Interviewer: A lysine on one strand of our target, a NIPSNAP family containing protein from an Actinomycetes bacterium, sits between acidic side chains of an antibody Fv.

The target sequence is MKTTQLRRYEIQPGAMDAFVEWFSGPLVTARTAHGFHPESAFVDSRENLFFWVVSHEGAEDEFLAAEKIYEESAERALAFESYPGTITAKQASIVRPIPV

The starting Fv is VH: EVQLQQSGPELVQPGASVKISCKTSGYTFTVYIMHWVKQSHGKSLEWIGGIDPENDYASYKQSFKDKATLTVDKSSSTAYMELNSLTSEDSAVYYCATDRGAYWGQGTLVTVSA VL: DILLTQSPAILSVSPGERVSFSCRASQSIESYLHWFQQRINGSPRLLIEYASRLASGIPSRFSGSGSGTDFTLTINSVESEDIADYYCQQIYAPPSTFGSGTKLEIK

With each chain numbered sequentially, how do they meet?

Designer: All structures and outcomes here are computed predictions, untested by experiment. That lysine, Lys90, forms salt bridges with VH Asp52 and Glu54. Other VH residues reach the target's Glu10, Phe80, Tyr83 and Thr88, while VL covers Gln12 and Pro13. I label antibody residues VH or VL; the rest are the target's. Each round is compared with the reference, the best design so far.

Interviewer: The first round is VH Tyr57→Met, in CDR-H2. What happens?

Designer: It ranks worse. The tyrosine lies against Tyr83 and Gly85, and the methionine variant cannot be placed reliably. A flat ring probably covers that loop better than a flexible chain.

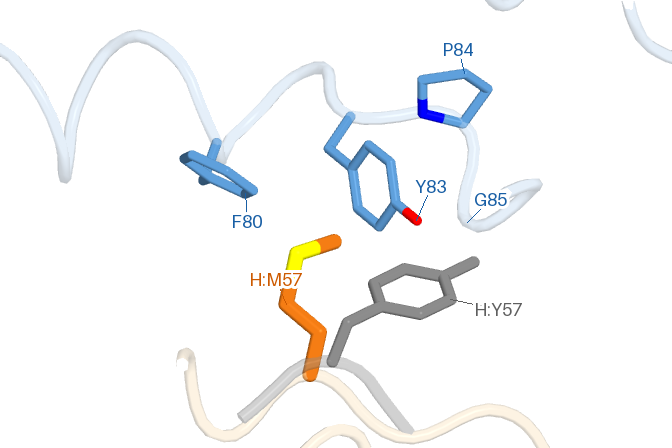
VH Tyr57→Met is overlaid on the earlier pose near Tyr83 and Gly85, with the old side chain gray, the new one orange and target residues blue. Only one of the repeated predictions is pictured each time, with dashes for its possible hydrogen bonds; the description keeps to bonds found in a majority of the models.

Interviewer: And VL Tyr32→Phe, in CDR-L1?

Designer: The modelled interface deteriorates. The tyrosine rests on Pro13 and hydrogen-bonds to Asn48. The variant's pose is uncertain, but phenylalanine differs only in lacking the hydroxyl, which suggests that this polar tip matters.

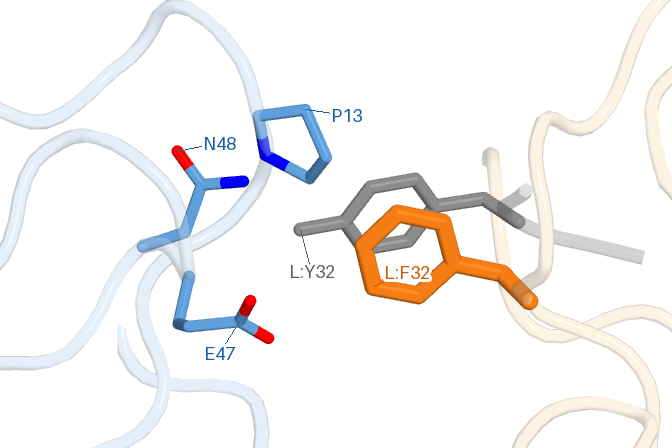
VL Tyr32→Phe is shown with Pro13, Glu47 and Asn48.

Interviewer: What about VH Arg100→Tyr, in CDR-H3?

Designer: That is predicted to weaken binding. The arginine lies along Glu10 and forms a salt bridge with it. Tyrosine yields no dependable pose, plausibly because it cannot offer the glutamate a positive charge.

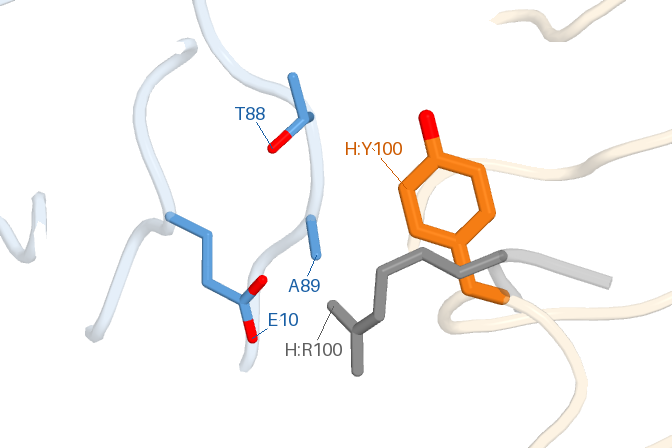
VH Arg100→Tyr is shown with Glu10, Thr88 and Ala89.

Interviewer: How does VH Val31→Asp fare, in CDR-H1?

Designer: It ranks about level, so valine stays. Valine only grazes Lys90, while aspartate makes a backbone-to-backbone hydrogen bond with it. That bond does not use the new charge, and it brings no evident benefit.

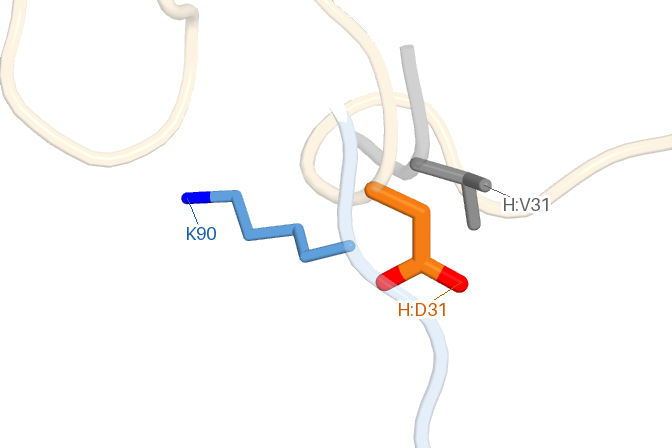
VH Val31→Asp is shown with Lys90.

Interviewer: And VH Asp52→Ser, in CDR-H2?

Designer: Serine comes out behind in the prediction. It removes a carboxylate that pairs with Lys90, and the binder's placement becomes doubtful. I infer that a short, neutral hydroxyl cannot replace that salt bridge.

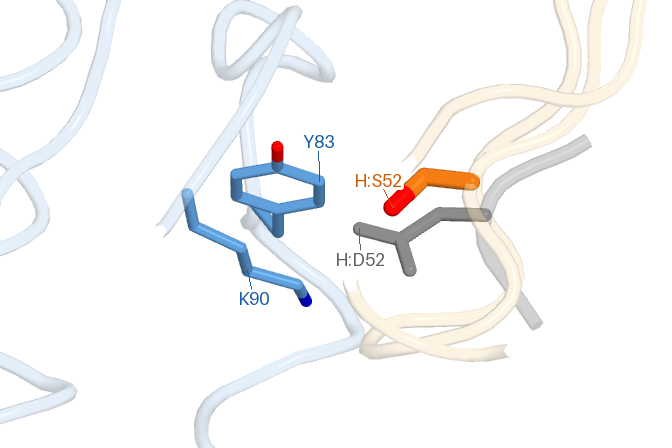
VH Asp52→Ser is overlaid on the earlier pose beside Tyr83 and Lys90.

Interviewer: In the same loop, what does VH Asn55→Arg do?

Designer: It is predicted to impair binding. Asparagine sits against Phe80, whereas the arginine variant has no trustworthy pose. A long, charged side chain may be hard to accommodate beside that aromatic ring.

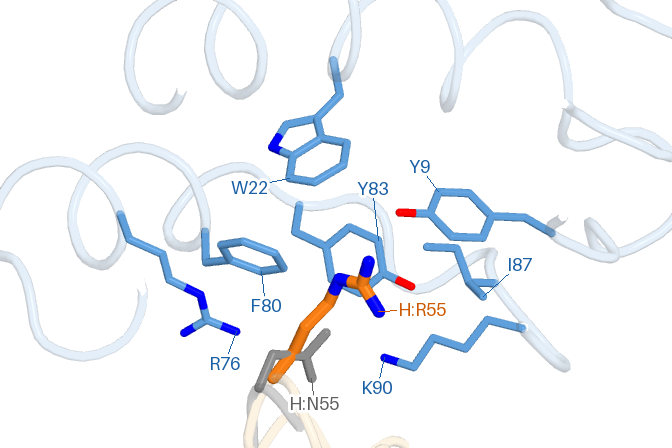
VH Asn55→Arg is overlaid on the earlier pose among residues including Arg76, Phe80, Tyr83 and Lys90.

Interviewer: What of VL Ala93→His, in CDR-L3?

Designer: The modelled interface improves, and this becomes the reference. Alanine and histidine both merely brush Gln12, so the contacts do not explain the gain.

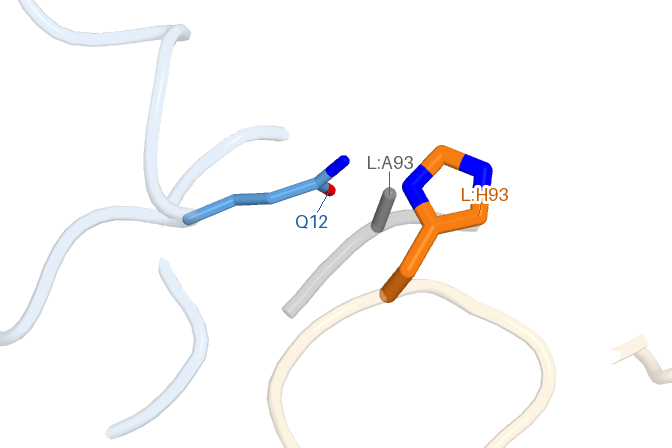
VL Ala93→His is shown with Gln12.

Interviewer: Back in CDR-H2, how about VH Asn55→Asp?

Designer: It ranks far worse, and its pose is unresolved. Aspartate is almost the same size as the asparagine against Phe80, so charge is the likelier problem. With arginine also behind, this spot seems to prefer a neutral residue.

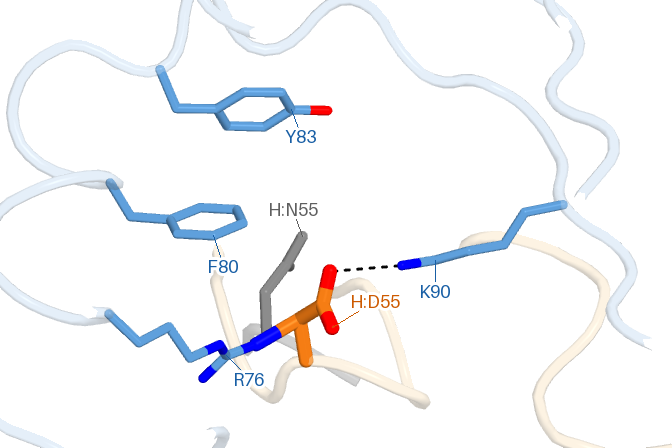
VH Asn55→Asp is shown with Arg76, Phe80, Tyr83 and Lys90.

Interviewer: And VL Tyr32→Arg, in CDR-L1?

Designer: The modelled interface deteriorates sharply, leaving no reliable placement. Arginine can donate hydrogen bonds, but it probably cannot reproduce the way tyrosine lays a ring on Pro13 while reaching Asn48.

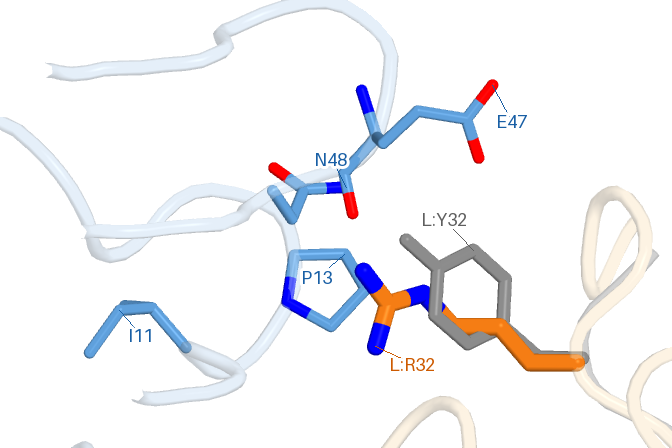
VL Tyr32→Arg is overlaid on the earlier pose near Pro13, Glu47 and Asn48.

Interviewer: What does VL Tyr32→His give?

Designer: It comes out behind in the prediction, again with an uncertain pose. Histidine is aromatic and polar, but shorter. The substitutions here suggest that spanning Pro13 and Asn48 takes tyrosine's ring, hydroxyl and length together.

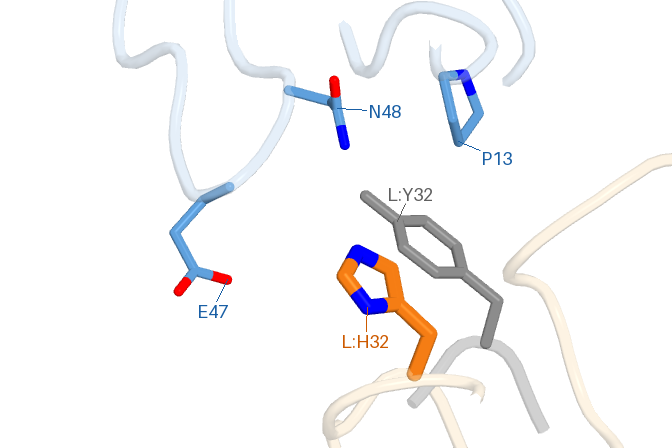
VL Tyr32→His is shown with Pro13, Glu47 and Asn48.

Interviewer: How does VH Phe29→Tyr do, in CDR-H1?

Designer: It is predicted to strengthen binding greatly, and becomes the reference. Phenylalanine has no persistent contact with the target. Tyrosine hydrogen-bonds to Glu60 and settles against Leu64 and Ile94, while VH Val31 and Ile33 gain packing on Lys90. The hydroxyl plausibly anchors the ring on this hydrophobic patch and helps seat the whole loop.

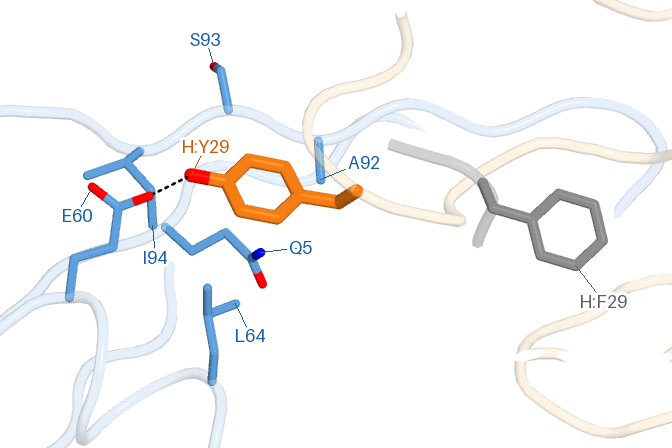
VH Phe29→Tyr is shown near Glu60, Leu64 and Ile94, with the old binder laid onto the new pose.

Interviewer: And VL Tyr92→Leu, in CDR-L3?

Designer: Leucine ranks worse. It keeps both the backbone hydrogen bond to Gln12 and the packing on Pro13, and VH Ile33 and His35 even gain contacts with Thr88. The contacts leave the drop unexplained, though proline often stacks well against aromatic rings.

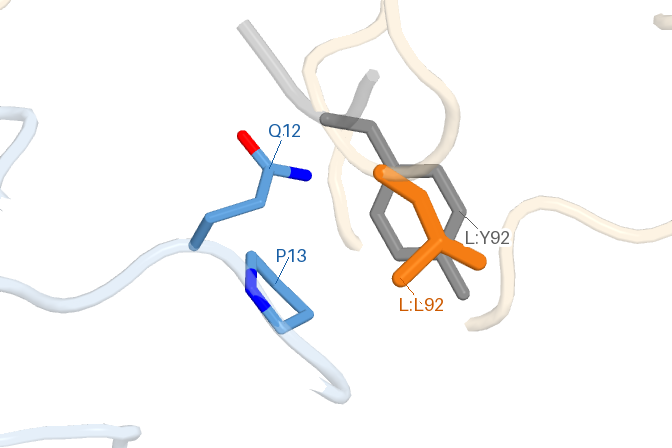
VL Tyr92→Leu is shown with Gln12 and Pro13.

Interviewer: What happens with VH Val31→Trp, in CDR-H1?

Designer: It is predicted to weaken binding severely. Valine now fits along Lys90, Gln91 and Ala92. Tryptophan touches Ala92 and makes a backbone bond to Lys90, and VH Ile33 picks up Thr88, but VH Tyr29 loses Glu60, Leu64 and Ile94. The bulk probably unseats the loop.

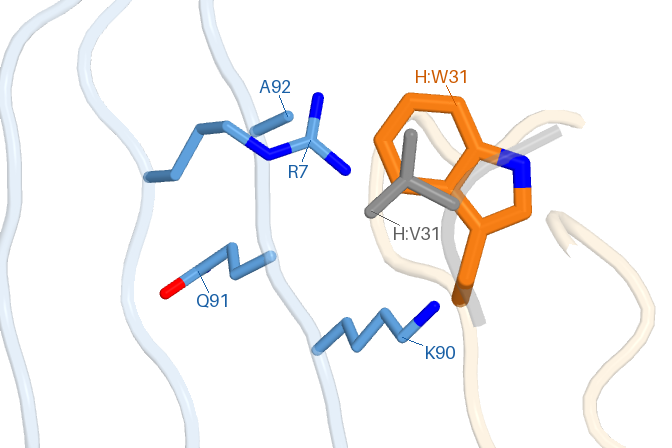
VH Val31→Trp is shown with Arg7, Lys90, Gln91 and Ala92.

Interviewer: This round combines VH Ile33→Ala in CDR-H1 with VH Asn55→Ser in CDR-H2. The result?

Designer: The pair comes out behind in the prediction. Isoleucine's packing on Ala89 and Lys90 gives way to alanine touching Thr88 and bonding to it through the backbone, while serine still meets Phe80. The binder shifts: VH Tyr29 leaves its patch for Gln91 and Ser93, and VH Thr30 bonds to Gln91. That move may be the cost, but I cannot assign it to either edit.

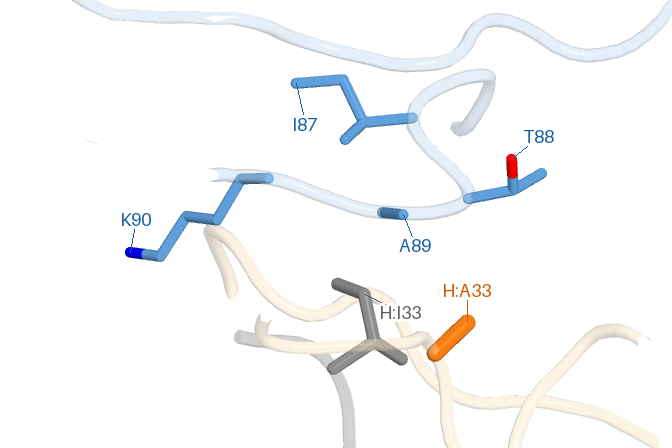
VH Ile33→Ala is shown with Ile87, Thr88, Ala89 and Lys90.

Interviewer: And VH Val31→Tyr, in CDR-H1?

Designer: It ranks much worse. Tyrosine contacts Lys90, including through a backbone bond, but gives up valine's packing on Gln91 and Ala92. VH Ile33 and Asp52 also stop packing on Lys90. As with tryptophan, a large ring here seems to disturb its neighbours.

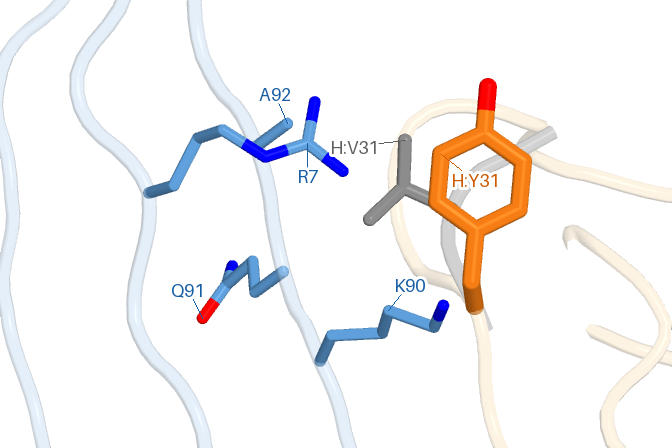
VH Val31→Tyr is shown with Arg7, Lys90, Gln91 and Ala92.

Interviewer: What about VL Tyr50→Arg in CDR-L2 together with VL Tyr92→Trp in CDR-L3?

Designer: Together they are predicted to improve binding, and both enter the reference. VL position 50 trades a hydrogen bond to Glu10 for a salt bridge with Glu47, which VL Arg53 now joins. Tryptophan keeps the Gln12 backbone bond and the Pro13 packing. Charge pairing and a broader ring could each help, but neither edit appears alone.

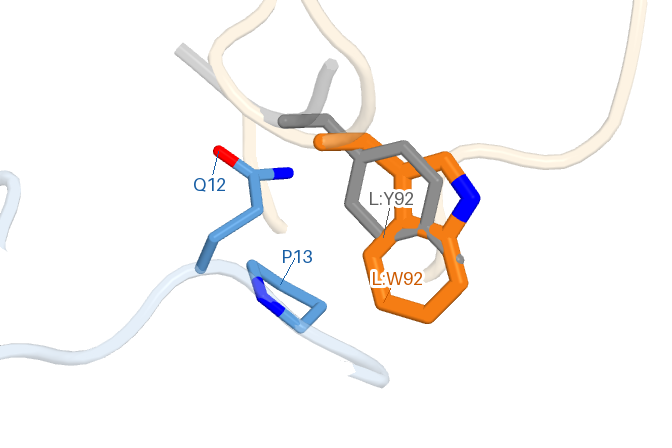
VL Tyr92→Trp is shown with Gln12 and Pro13.

Interviewer: And VH Val31→Asp with VH Ile33→Leu, both in CDR-H1?

Designer: The modelled interface deteriorates. Aspartate swaps valine's packing for a backbone bond to Lys90, and leucine retains Thr88 but not Ala89 or Lys90. VH Glu54 gains packing on Lys90, yet VH Tyr29 loses its patch. Aspartate made little difference before that tyrosine arrived, but it may matter now, so either edit could be responsible.

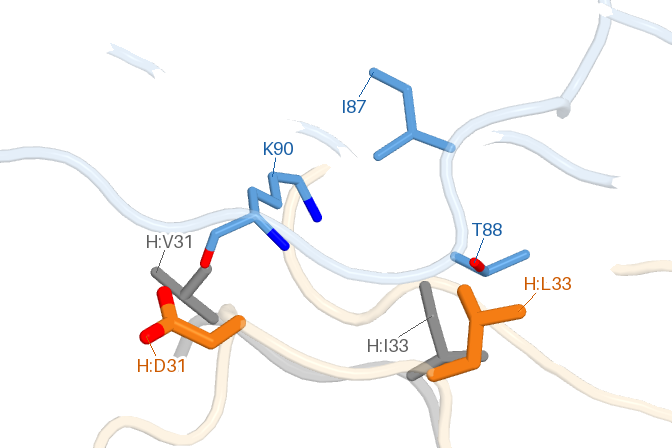
VH Val31→Asp and Ile33→Leu are shown near Ile87, Thr88 and Lys90, with the old binder laid onto the new pose.

Interviewer: How does VH His35→Asn fare, at the end of CDR-H1?

Designer: It comes out ahead in the prediction and becomes the reference. Histidine hardly reaches Thr88, and asparagine has no lasting target contact, so the contacts offer no clear reason.

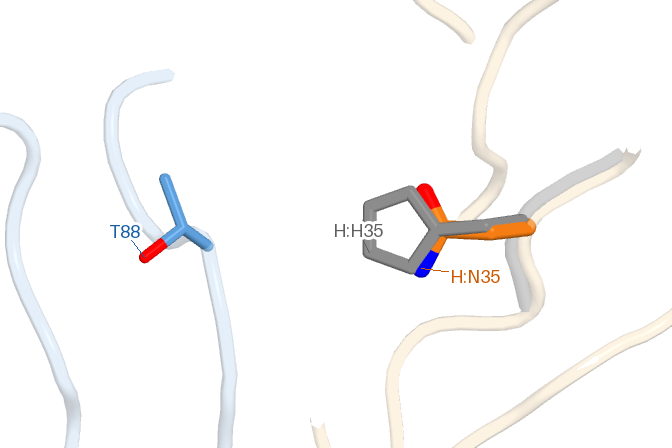
VH His35→Asn is shown with Thr88.

Interviewer: Which design ranks best overall?

Designer: That one, carrying VH Phe29→Tyr and His35→Asn with VL Tyr50→Arg, Tyr92→Trp and Ala93→His. It ranks far better than the start, and its interface is confidently predicted.

Its sequence is VH: EVQLQQSGPELVQPGASVKISCKTSGYTYTVYIMNWVKQSHGKSLEWIGGIDPENDYASYKQSFKDKATLTVDKSSSTAYMELNSLTSEDSAVYYCATDRGAYWGQGTLVTVSA VL: DILLTQSPAILSVSPGERVSFSCRASQSIESYLHWFQQRINGSPRLLIERASRLASGIPSRFSGSGSGTDFTLTINSVESEDIADYYCQQIWHPPSTFGSGTKLEIK

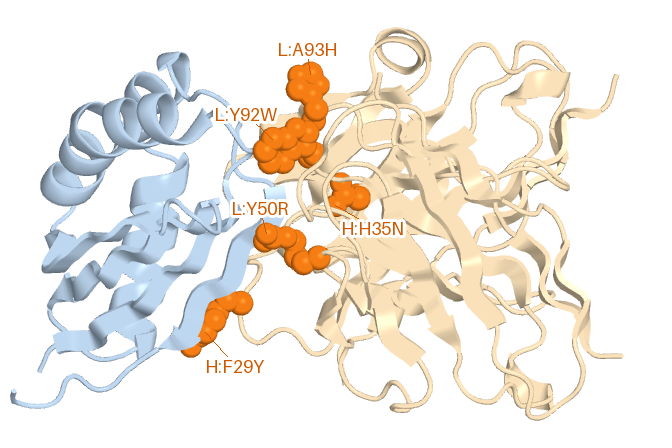
The whole final complex shows the target in pale blue and the binder in pale orange, with side chains that differ from the start as orange spheres.

Interviewer: So what does this target want from a binder?

Designer: The predictions favor a tyrosine at VH 29, bonding to Glu60 and covering Leu64 and Ile94, with compact, branched VH Val31 and Ile33 along the strand from Thr88 to Ala92. They favor complementary charges: VH Asp52 and Glu54 around Lys90, VH Arg100 at Glu10, and VL Arg50 and Arg53 at Glu47. They also favor rings on the target's loops: VH Tyr57 on Tyr83 and Gly85, and VL Tyr32 and Trp92 on Pro13, with the VL Tyr32 hydroxyl reaching Asn48. The VL 50 and 92 changes are supported only as a pair, and VH Asn35 and VL His93 help for unclear reasons.

The things to avoid, by these predictions, are large rings at VH 31, either charge at VH 55 beside Phe80, removing the charges at VH 52 or 100, replacing the tyrosines at VL 32 or VH 57, and changes that pull VH Tyr29 off its patch.